The target is a DUF3024 domain-containing protein from Paenibacillus.

Target sequence: MDDFTKKRIQKIMNNYTENALPEHIKSQIKVGYKIRGNNVTLFQERQAFRSDQWVQLPIAQFRLAENVWKVYWQDSKNKWHFVDDIEPSENFEAQLEIVNNGHNGVFMLY

Starting nanobody binder, numbered sequentially along the chain: QVQLVESGGGLVQAGGTLKLSCAASGSTPRILWMAWYRQAPGKQRELVASILLRGITSYADSVKGRFTISKDNAENTLYLRMNSLKPEDTAVYYCKARVLSGPSHADYWGQGTQVTVSS

Predicted structure:
């Protein structure tokens, strides 16, 4: 994606991931994202009970193609699938809101 | 915009129980999380308990085992059930919602409800 779009997405995702959790929970759950090419991947990280190990769990992936964002979910075999009842959109914030609300349990949030 | 209204505060003897309510109105689909804070006279406002959209909860050490945060999604209402109250729990209790707001966030606070625990 171009530099302008990348910076805009970074601003949105920095705000989301920094503010998604209250402070007390951050010792047990973390939220982060990665940008690779045209793909934005939202992750959670959980600290297992009685363990110092963090486990990273992908939540959703937003893919930019033909100027629209498509939303993907990851199955138990680590394969990404397009969520066909989420209409592709130029509005990244709208797609993020749909994921944040869980979309009838499609996205396994924190 | 989200509006928050607390209720259920009052005067109670040590060892007693109170249940606080926080009615949320307005746009709720963008709520990131909700929480109860409290502020005693001369002290900083402190986080008491928080709840995520999917119901995961967290508590300050000083209230663990005594307080329970919960929510009713159908009524858009946040609760704090306070058992085994102590005089040090005396404070104004505030409901908070953190909300997605475009590329940023916004915090909404209620006006607060007084809890007074007598020895």
């Amino acid at each position: 994606m171009d530099d302008f779009t990348k910076k805009r997405i970074q601003k949105i995702m920095n705000n989301y991931t920094e503010n998604a959790l209250p402070e007390h929970i951050k010792s047990q759950i973390k939220v982060g994202y990665k940008i690779r090419g045209n793909n934005v991947t939202l992750f959670q990280e959980r600290q297992a009970f009685r363990s110092d190990q963090w486990v990273q769990l992908p939540i959703a992936q937003f893919r930019l193609a033909e100027n629209v964002w498509k939303v993907y979910w990851q199955d138990s075999k680590n394969k990404w699938h397009f969520v066909d009842d989420i209409e592709p959109s130029e509005n990244f914030e709208a797609q993020l809101e749909i994921v944040n609300n869980g979309h009838n349990g499609v996205f396994m949030l924190y | 915009q989200v509006q928050l209204v607390e209720s259920g505060g009052g005067l109670v003897q040590a060892g007693g129980t109170l249940k606080l309510s926080c009615a949320a109105s307005g746009s709720t689909p963008r709520i990131l999380w909700m929480a109860w804070y409290r502020q005693a006279p001369g002290k900083q406002r402190e986080l008491v308990a928080s709840i995520l959209l999917r119901g995961i909860t967290s508590y300050a050490d000083s209230v663990k085992g005594r307080f329970t945060i919960s929510k009713d999604n159908a009524e858009n209402t946040l609760y704090l059930r306070m058992n085994s109250l102590k005089p040090e729990d005396t404070a104004v209790y505030y409901c908070k919602a953190r909300v997605l707001s475009g590329p940023s966030h916004a915090d909404y606070w209620g006006q607060g409800t007084q809890v007074t625990v007598s020895s």

All structures and outcomes here were computed rather than measured, with each effect judged at a predicted interface.

## Design 1

As a variant of the starting nanobody, L32N, L53R, S58Y and L100F made a far stronger predicted binder. In CDR3, Leu100 had touched only target Tyr16, whereas the larger Phe100 also reached Leu96, Glu97 and Asn100. Binder Asn32 traded packing for a hydrogen bond to target Asn100, and Arg53 left target Asn101 to bond with the Asn100 backbone. Binder Tyr58 kept serine's contacts with target His24 and Ile25. No edit could be credited alone, and all four entered the current lead.

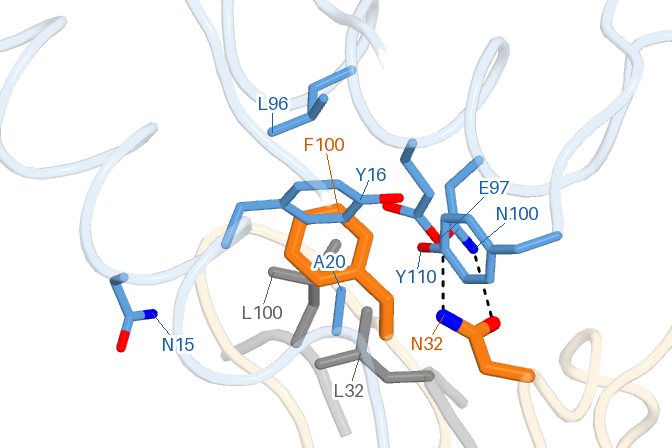
L100F and L32N near target Tyr16, Leu96, Glu97 and Asn100, with old side chains gray, new ones orange and target residues blue. The close-ups each come from a single predicted structure, whose polar contacts are dashed; some don't hold up in repeat predictions, and the text doesn't count them.

## Design 2

Binding was modelled for I56Q, which neither helped nor hurt. This CDR2 residue exchanged packing on target Ile25 for packing on Ile29 and hydrogen bonds to Gln28 and Arg46. The polar gains may merely have offset the cost of shedding water. The edit was not kept.

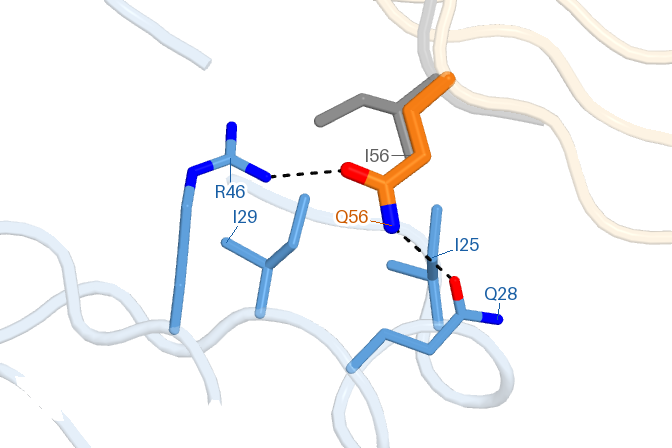
I56Q with target Ile25, Gln28, Ile29 and Arg46.

## Design 3

With R30V and I56L, predicted affinity was higher than the current lead's. Val30 in CDR1 lay against target Asn101, as arginine had. Leu56 extended isoleucine's contact with target Ile25 to Gln28 and Ile29, and binder Leu52 also reached Ile29. Fuller nonpolar packing was a plausible cause, though neither edit was tested alone. Both were carried forward.

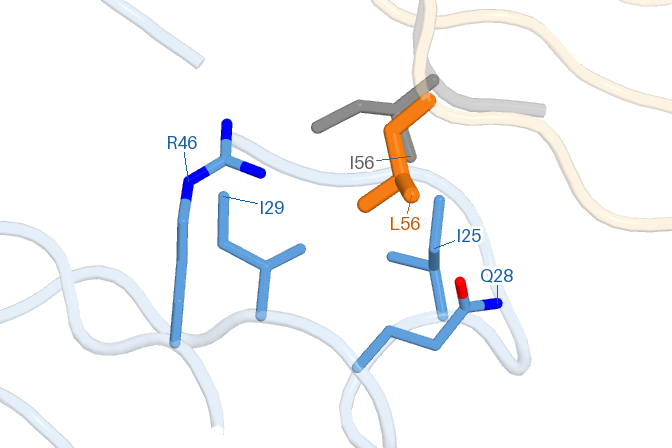
I56L with target Ile25, Gln28, Ile29 and Arg46.

## Design 4

For the design with R53V, T57Y, G102N and P103T, the computed strength of binding shrank sharply. Binder Val53 could not replace arginine's bond to the target Asn100 backbone. Binder Tyr57 and Asn102 lost backbone hydrogen bonds to target Gln28 and Glu97, respectively, while Thr103 kept the one to Asn15. The losses probably added up, and the current lead stayed.

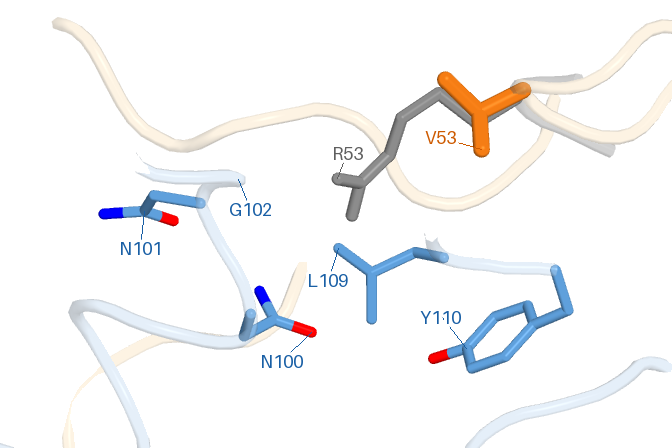
R53V with target Asn100, Asn101, Leu109 and Tyr110.

## Design 5

W33F, set against the current lead, gave an equivalent predicted binder. In CDR1, phenylalanine lost tryptophan's hydrogen bond to the target Ala20 backbone but packed on Ala20, Leu21 and Pro22. Ring packing seemed to matter more than that bond. Trp33 was retained.

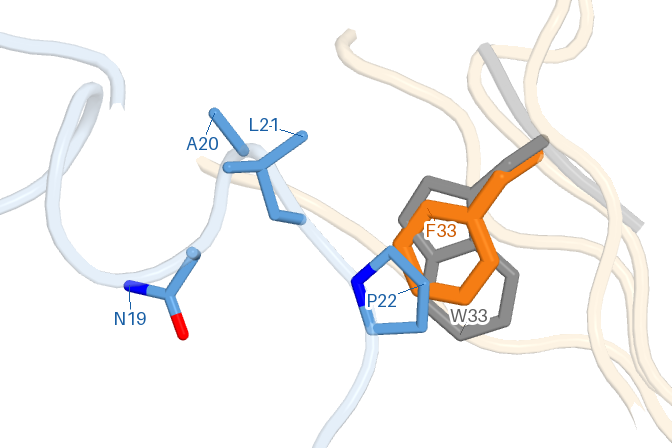
W33F with target Asn19, Ala20, Leu21 and Pro22.

## Design 6

As a result of V30I, Y58R, F100E and S104T, much predicted affinity was lost, and the design was dropped. The binder could not be placed reliably, so its new contacts were unknown. Binder Glu100 would have put a negative charge beside target Leu96 and Glu97, where a ring had packed. That was a likely liability, but Y58R also removed a ring, from target His24 and Ile25.

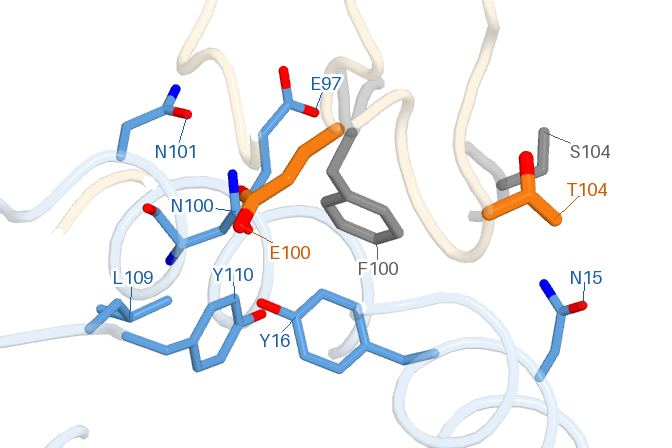
F100E and S104T laid onto the earlier design's pose, near target Asn15, Tyr16 and Glu97.

## Design 7

The W33F and L52I variant was predicted to bind as effectively as the current lead. Binder Phe33 behaved as before, and Ile52 in CDR2 kept leucine's contacts with target Leu21, Pro22, Ile25, Ile29 and Tyr110. This hydrophobic patch apparently accepted either isomer. Neither edit was kept.

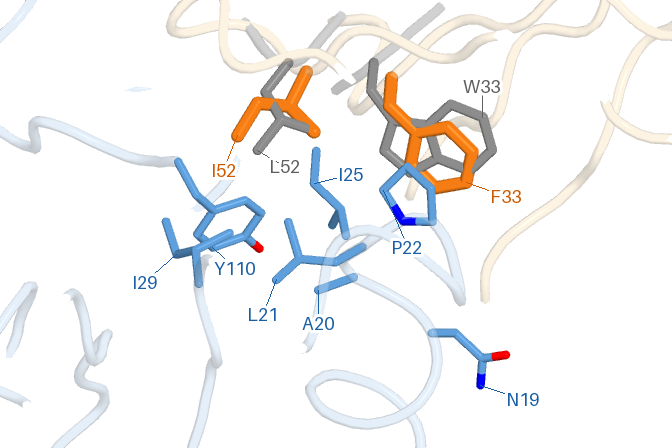
L52I and W33F with target Ala20, Leu21, Pro22, Ile25, Ile29 and Tyr110.

## Design 8

Binding was computed for N32R and L52Q, which hurt it badly and were discarded. No trustworthy binding arrangement emerged. Binder Gln52 would have brought a polar amide into the hydrophobic patch, while bulky Arg32 replaced the asparagine bonded to target Asn100. Either could have been responsible.

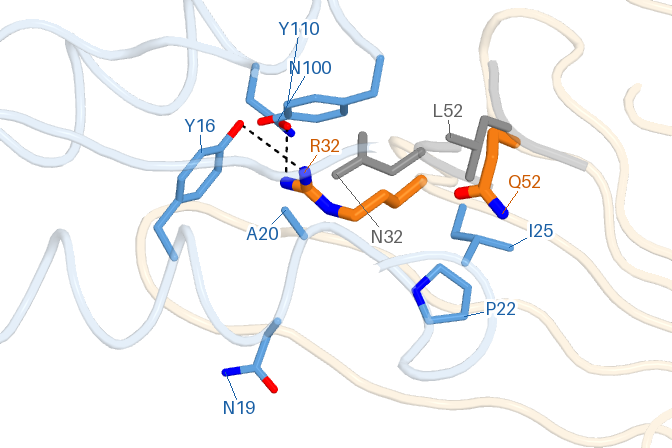
L52Q and N32R with target Tyr16, Pro22, Ile25, Asn100 and Tyr110.

## Design 9

With W33Y, T57A, P103V and H105F, modelled affinity was similar to the current lead's. Binder Tyr33 packed like phenylalanine, Ala57 lost the backbone bond to target Gln28, and Val103 kept the one to Asn15. Binder Phe105 added target Ala20 to histidine's contacts. Gains and losses may have cancelled, and none of the edits was adopted.

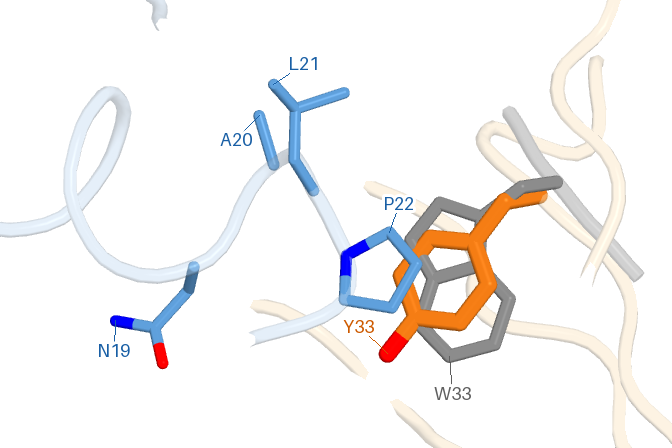
W33Y with target Asn19, Ala20, Leu21 and Pro22.

## Design 10

For H105F alone, the predicted strength of binding held steady. This CDR3 ring still lay on target Tyr16 and Asn19 and also reached Ala20, while binder Leu52 lost touch with target Ile29. Histidine's polar atoms appeared dispensable, but the current lead kept His105.

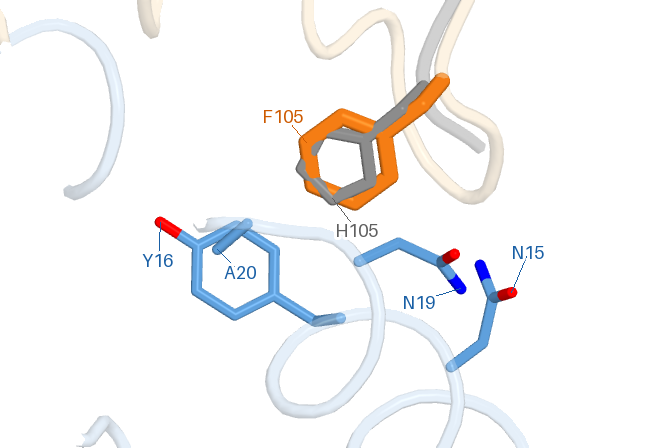
H105F with target Asn15, Tyr16, Asn19 and Ala20.

## Design 11

The design with R53Y and H105L, set against the current lead, was a far weaker predicted binder. Binder Tyr53 lost the bond to the target Asn100 backbone and only grazed Tyr110. Binder Leu105 touched target Asn19 and Ala20 but left Tyr16, and Leu52 withdrew from Ile25 and Ile29. The two edits' effects could not be separated, and both were dropped.

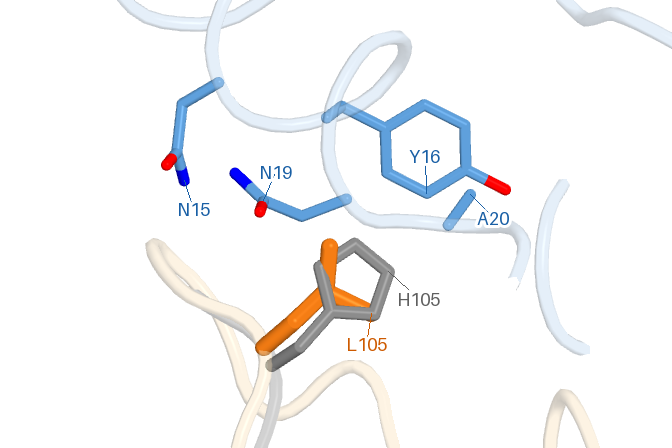
H105L with target Asn15, Tyr16, Asn19 and Ala20.

## Design 12

As a result of V30H and G102N, predicted affinity fell. Binder His30 added hydrogen bonds to target Glu97 and Asn101, and binder Asn102 bonded to Glu97 and the Glu93 backbone. Meanwhile, binder Leu52 lost target Ile25 and Ile29, and Ser50 lost Pro22. The new polar contacts may have come at the expense of hydrophobic packing. The current lead was unchanged.

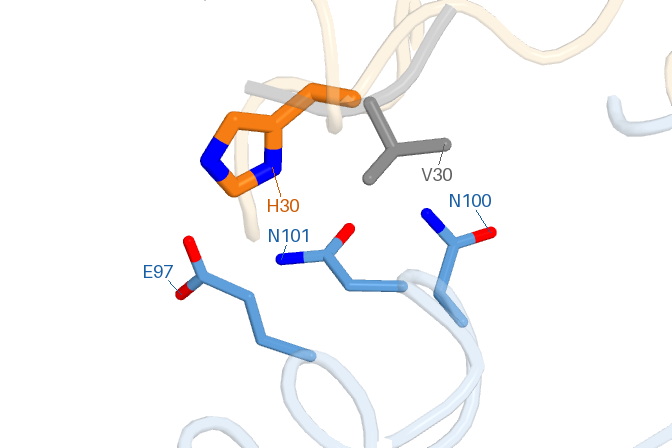
V30H with target Glu97, Asn100 and Asn101.

## Design 13

As a variant of the current lead, R53K with S101P was a much weaker predicted binder and was set aside. Binder Lys53 preserved the bond to the target Asn100 backbone, and Pro101 lost only serine's faint contact with Glu97, so these contacts explained little. Elsewhere, binder Trp33 lost its bond to target Ala20. Proline may have distorted CDR3, or lysine may have been an incomplete substitute for arginine.

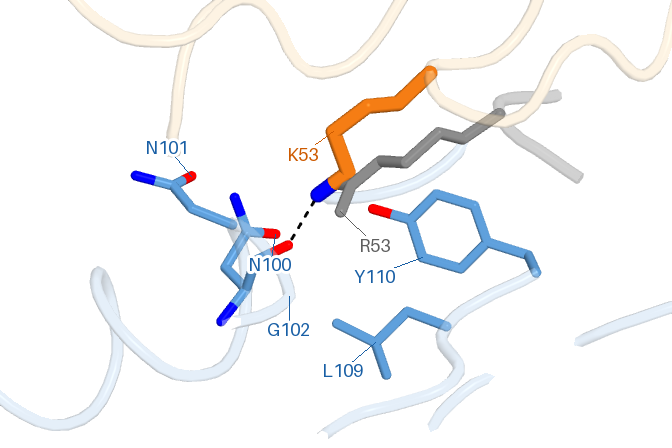
R53K with target Asn100, Asn101, Leu109 and Tyr110.

## Design 14

Binding was modelled for R54L, which made no real difference. In CDR2, leucine packed on target Met108, Leu109 and Tyr110 just as arginine had, suggesting that the charge contributed little. The edit was not kept.

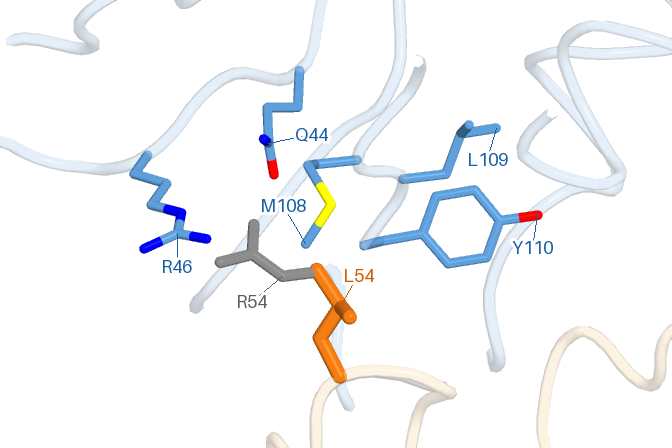
R54L with target Arg46, Met108, Leu109 and Tyr110.

## Design 15

With P103S, computed affinity was similar to the current lead's. This CDR3 residue gave up its backbone bond to target Asn15 and packed on Glu93 instead, so that bond appeared replaceable. Pro103 stayed.

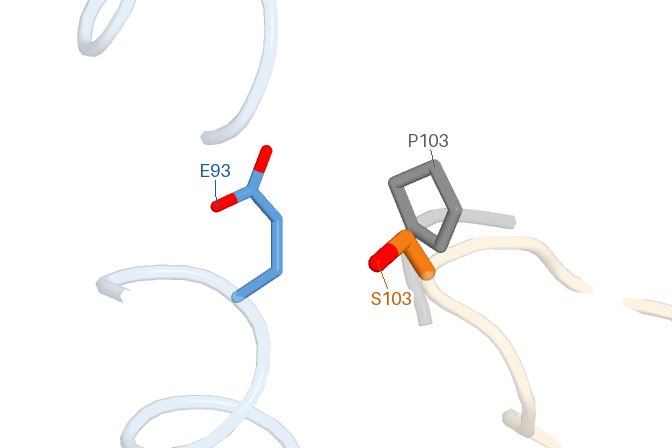
P103S with target Glu93.

## Design 16

For R54S, the predicted strength of binding grew. Binder Ser54 gave up arginine's packing on target Met108 and Leu109, stayed against Tyr110 and formed a backbone-to-backbone hydrogen bond with it. A small side chain probably let the main chains approach more closely than arginine or leucine had. This design became the current lead.

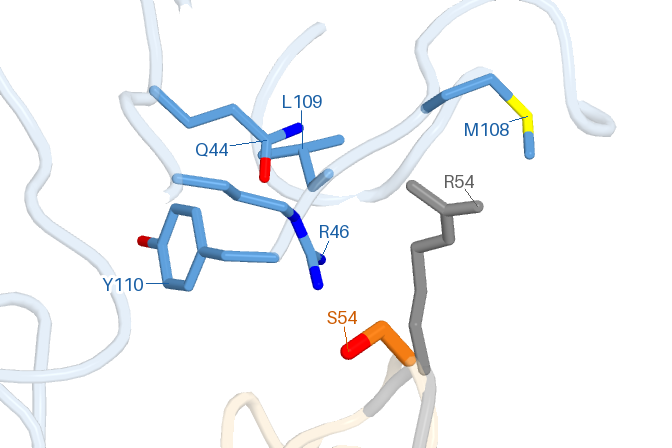
R54S with target Arg46, Met108, Leu109 and Tyr110.

## Design 17

R98F, set against the current lead, gave a far weaker predicted binder. Arg98 in CDR3 had donated a hydrogen bond to the target Asn19 backbone, whereas phenylalanine could only pack on that residue. Binder Trp33 also lost target Leu21, Ser50 lost Pro22, and framework Tyr37 lost its bond to Glu23. Arginine seemed to anchor this whole stretch and was retained.

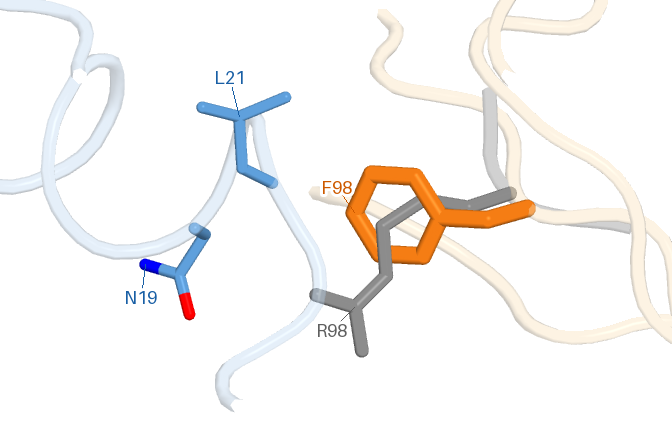
R98F with target Asn19 and Leu21.

## Design 18

As a result of W33L, R53V, S54V and F100T, predicted affinity dropped steeply, and the current lead stood. The modelled complex was too uncertain for contacts to be read. The edits removed the binder's rings at 33 and 100, the arginine bonded to target Asn100, and the small residue beside Tyr110, so blame could not be assigned to any one.

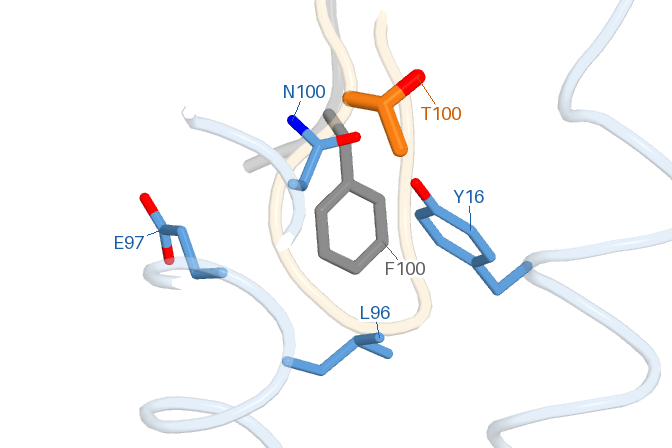
F100T laid onto the earlier design's pose, with target Tyr16, Leu96, Glu97 and Asn100.

## The final design and what the target favors

Design 16 was the best overall, carrying R30V, L32N, L53R, R54S, I56L, S58Y and L100F. It was predicted to bind far better than the starting nanobody, with a confidently modelled interface.

Final sequence: QVQLVESGGGLVQAGGTLKLSCAASGSTPVINWMAWYRQAPGKQRELVASILRSGLTYYADSVKGRFTISKDNAENTLYLRMNSLKPEDTAVYYCKARVFSGPSHADYWGQGTQVTVSS

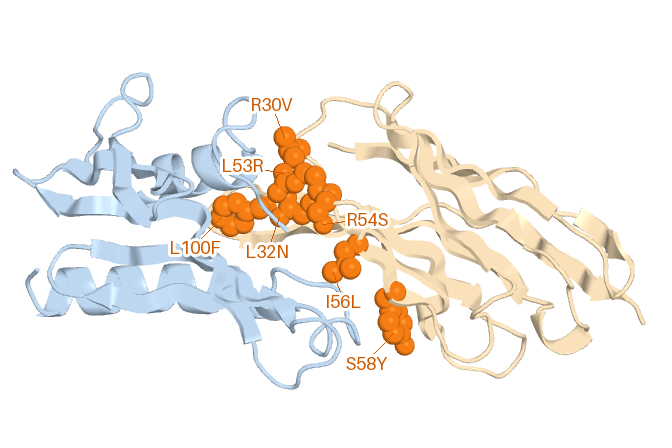
The whole final complex, with the target pale blue, the binder pale orange and side chains that differ from the start as orange spheres.

The predictions favored nonpolar cover for the target's Leu21 to Ile29 stretch: an aromatic ring at binder position 33, leucine or isoleucine at 52, and Leu56 with Tyr58 alongside. Against the target helices, they favored Phe100 spanning Tyr16, Leu96, Glu97 and Asn100, with Val30 and Asn32 nearby, although these were only introduced in combinations.

The favored polar contacts largely involved the target's backbone: binder Arg98 to Asn19, Arg53 to Asn100, and the main chain of a small Ser54 to Tyr110. Single edits supported Arg98 and Ser54. Every design that replaced Arg53 fared far worse, but each carried other edits too. Binder positions 103 and 105 tolerated some change.

The predictions argued against replacing Arg98 with a nonpolar ring and, less directly, against polar residues at binder positions 52 and 100, asparagine at 102 or proline at 101. Extra hydrogen bonds brought no predicted benefit when hydrophobic packing was lost along the way.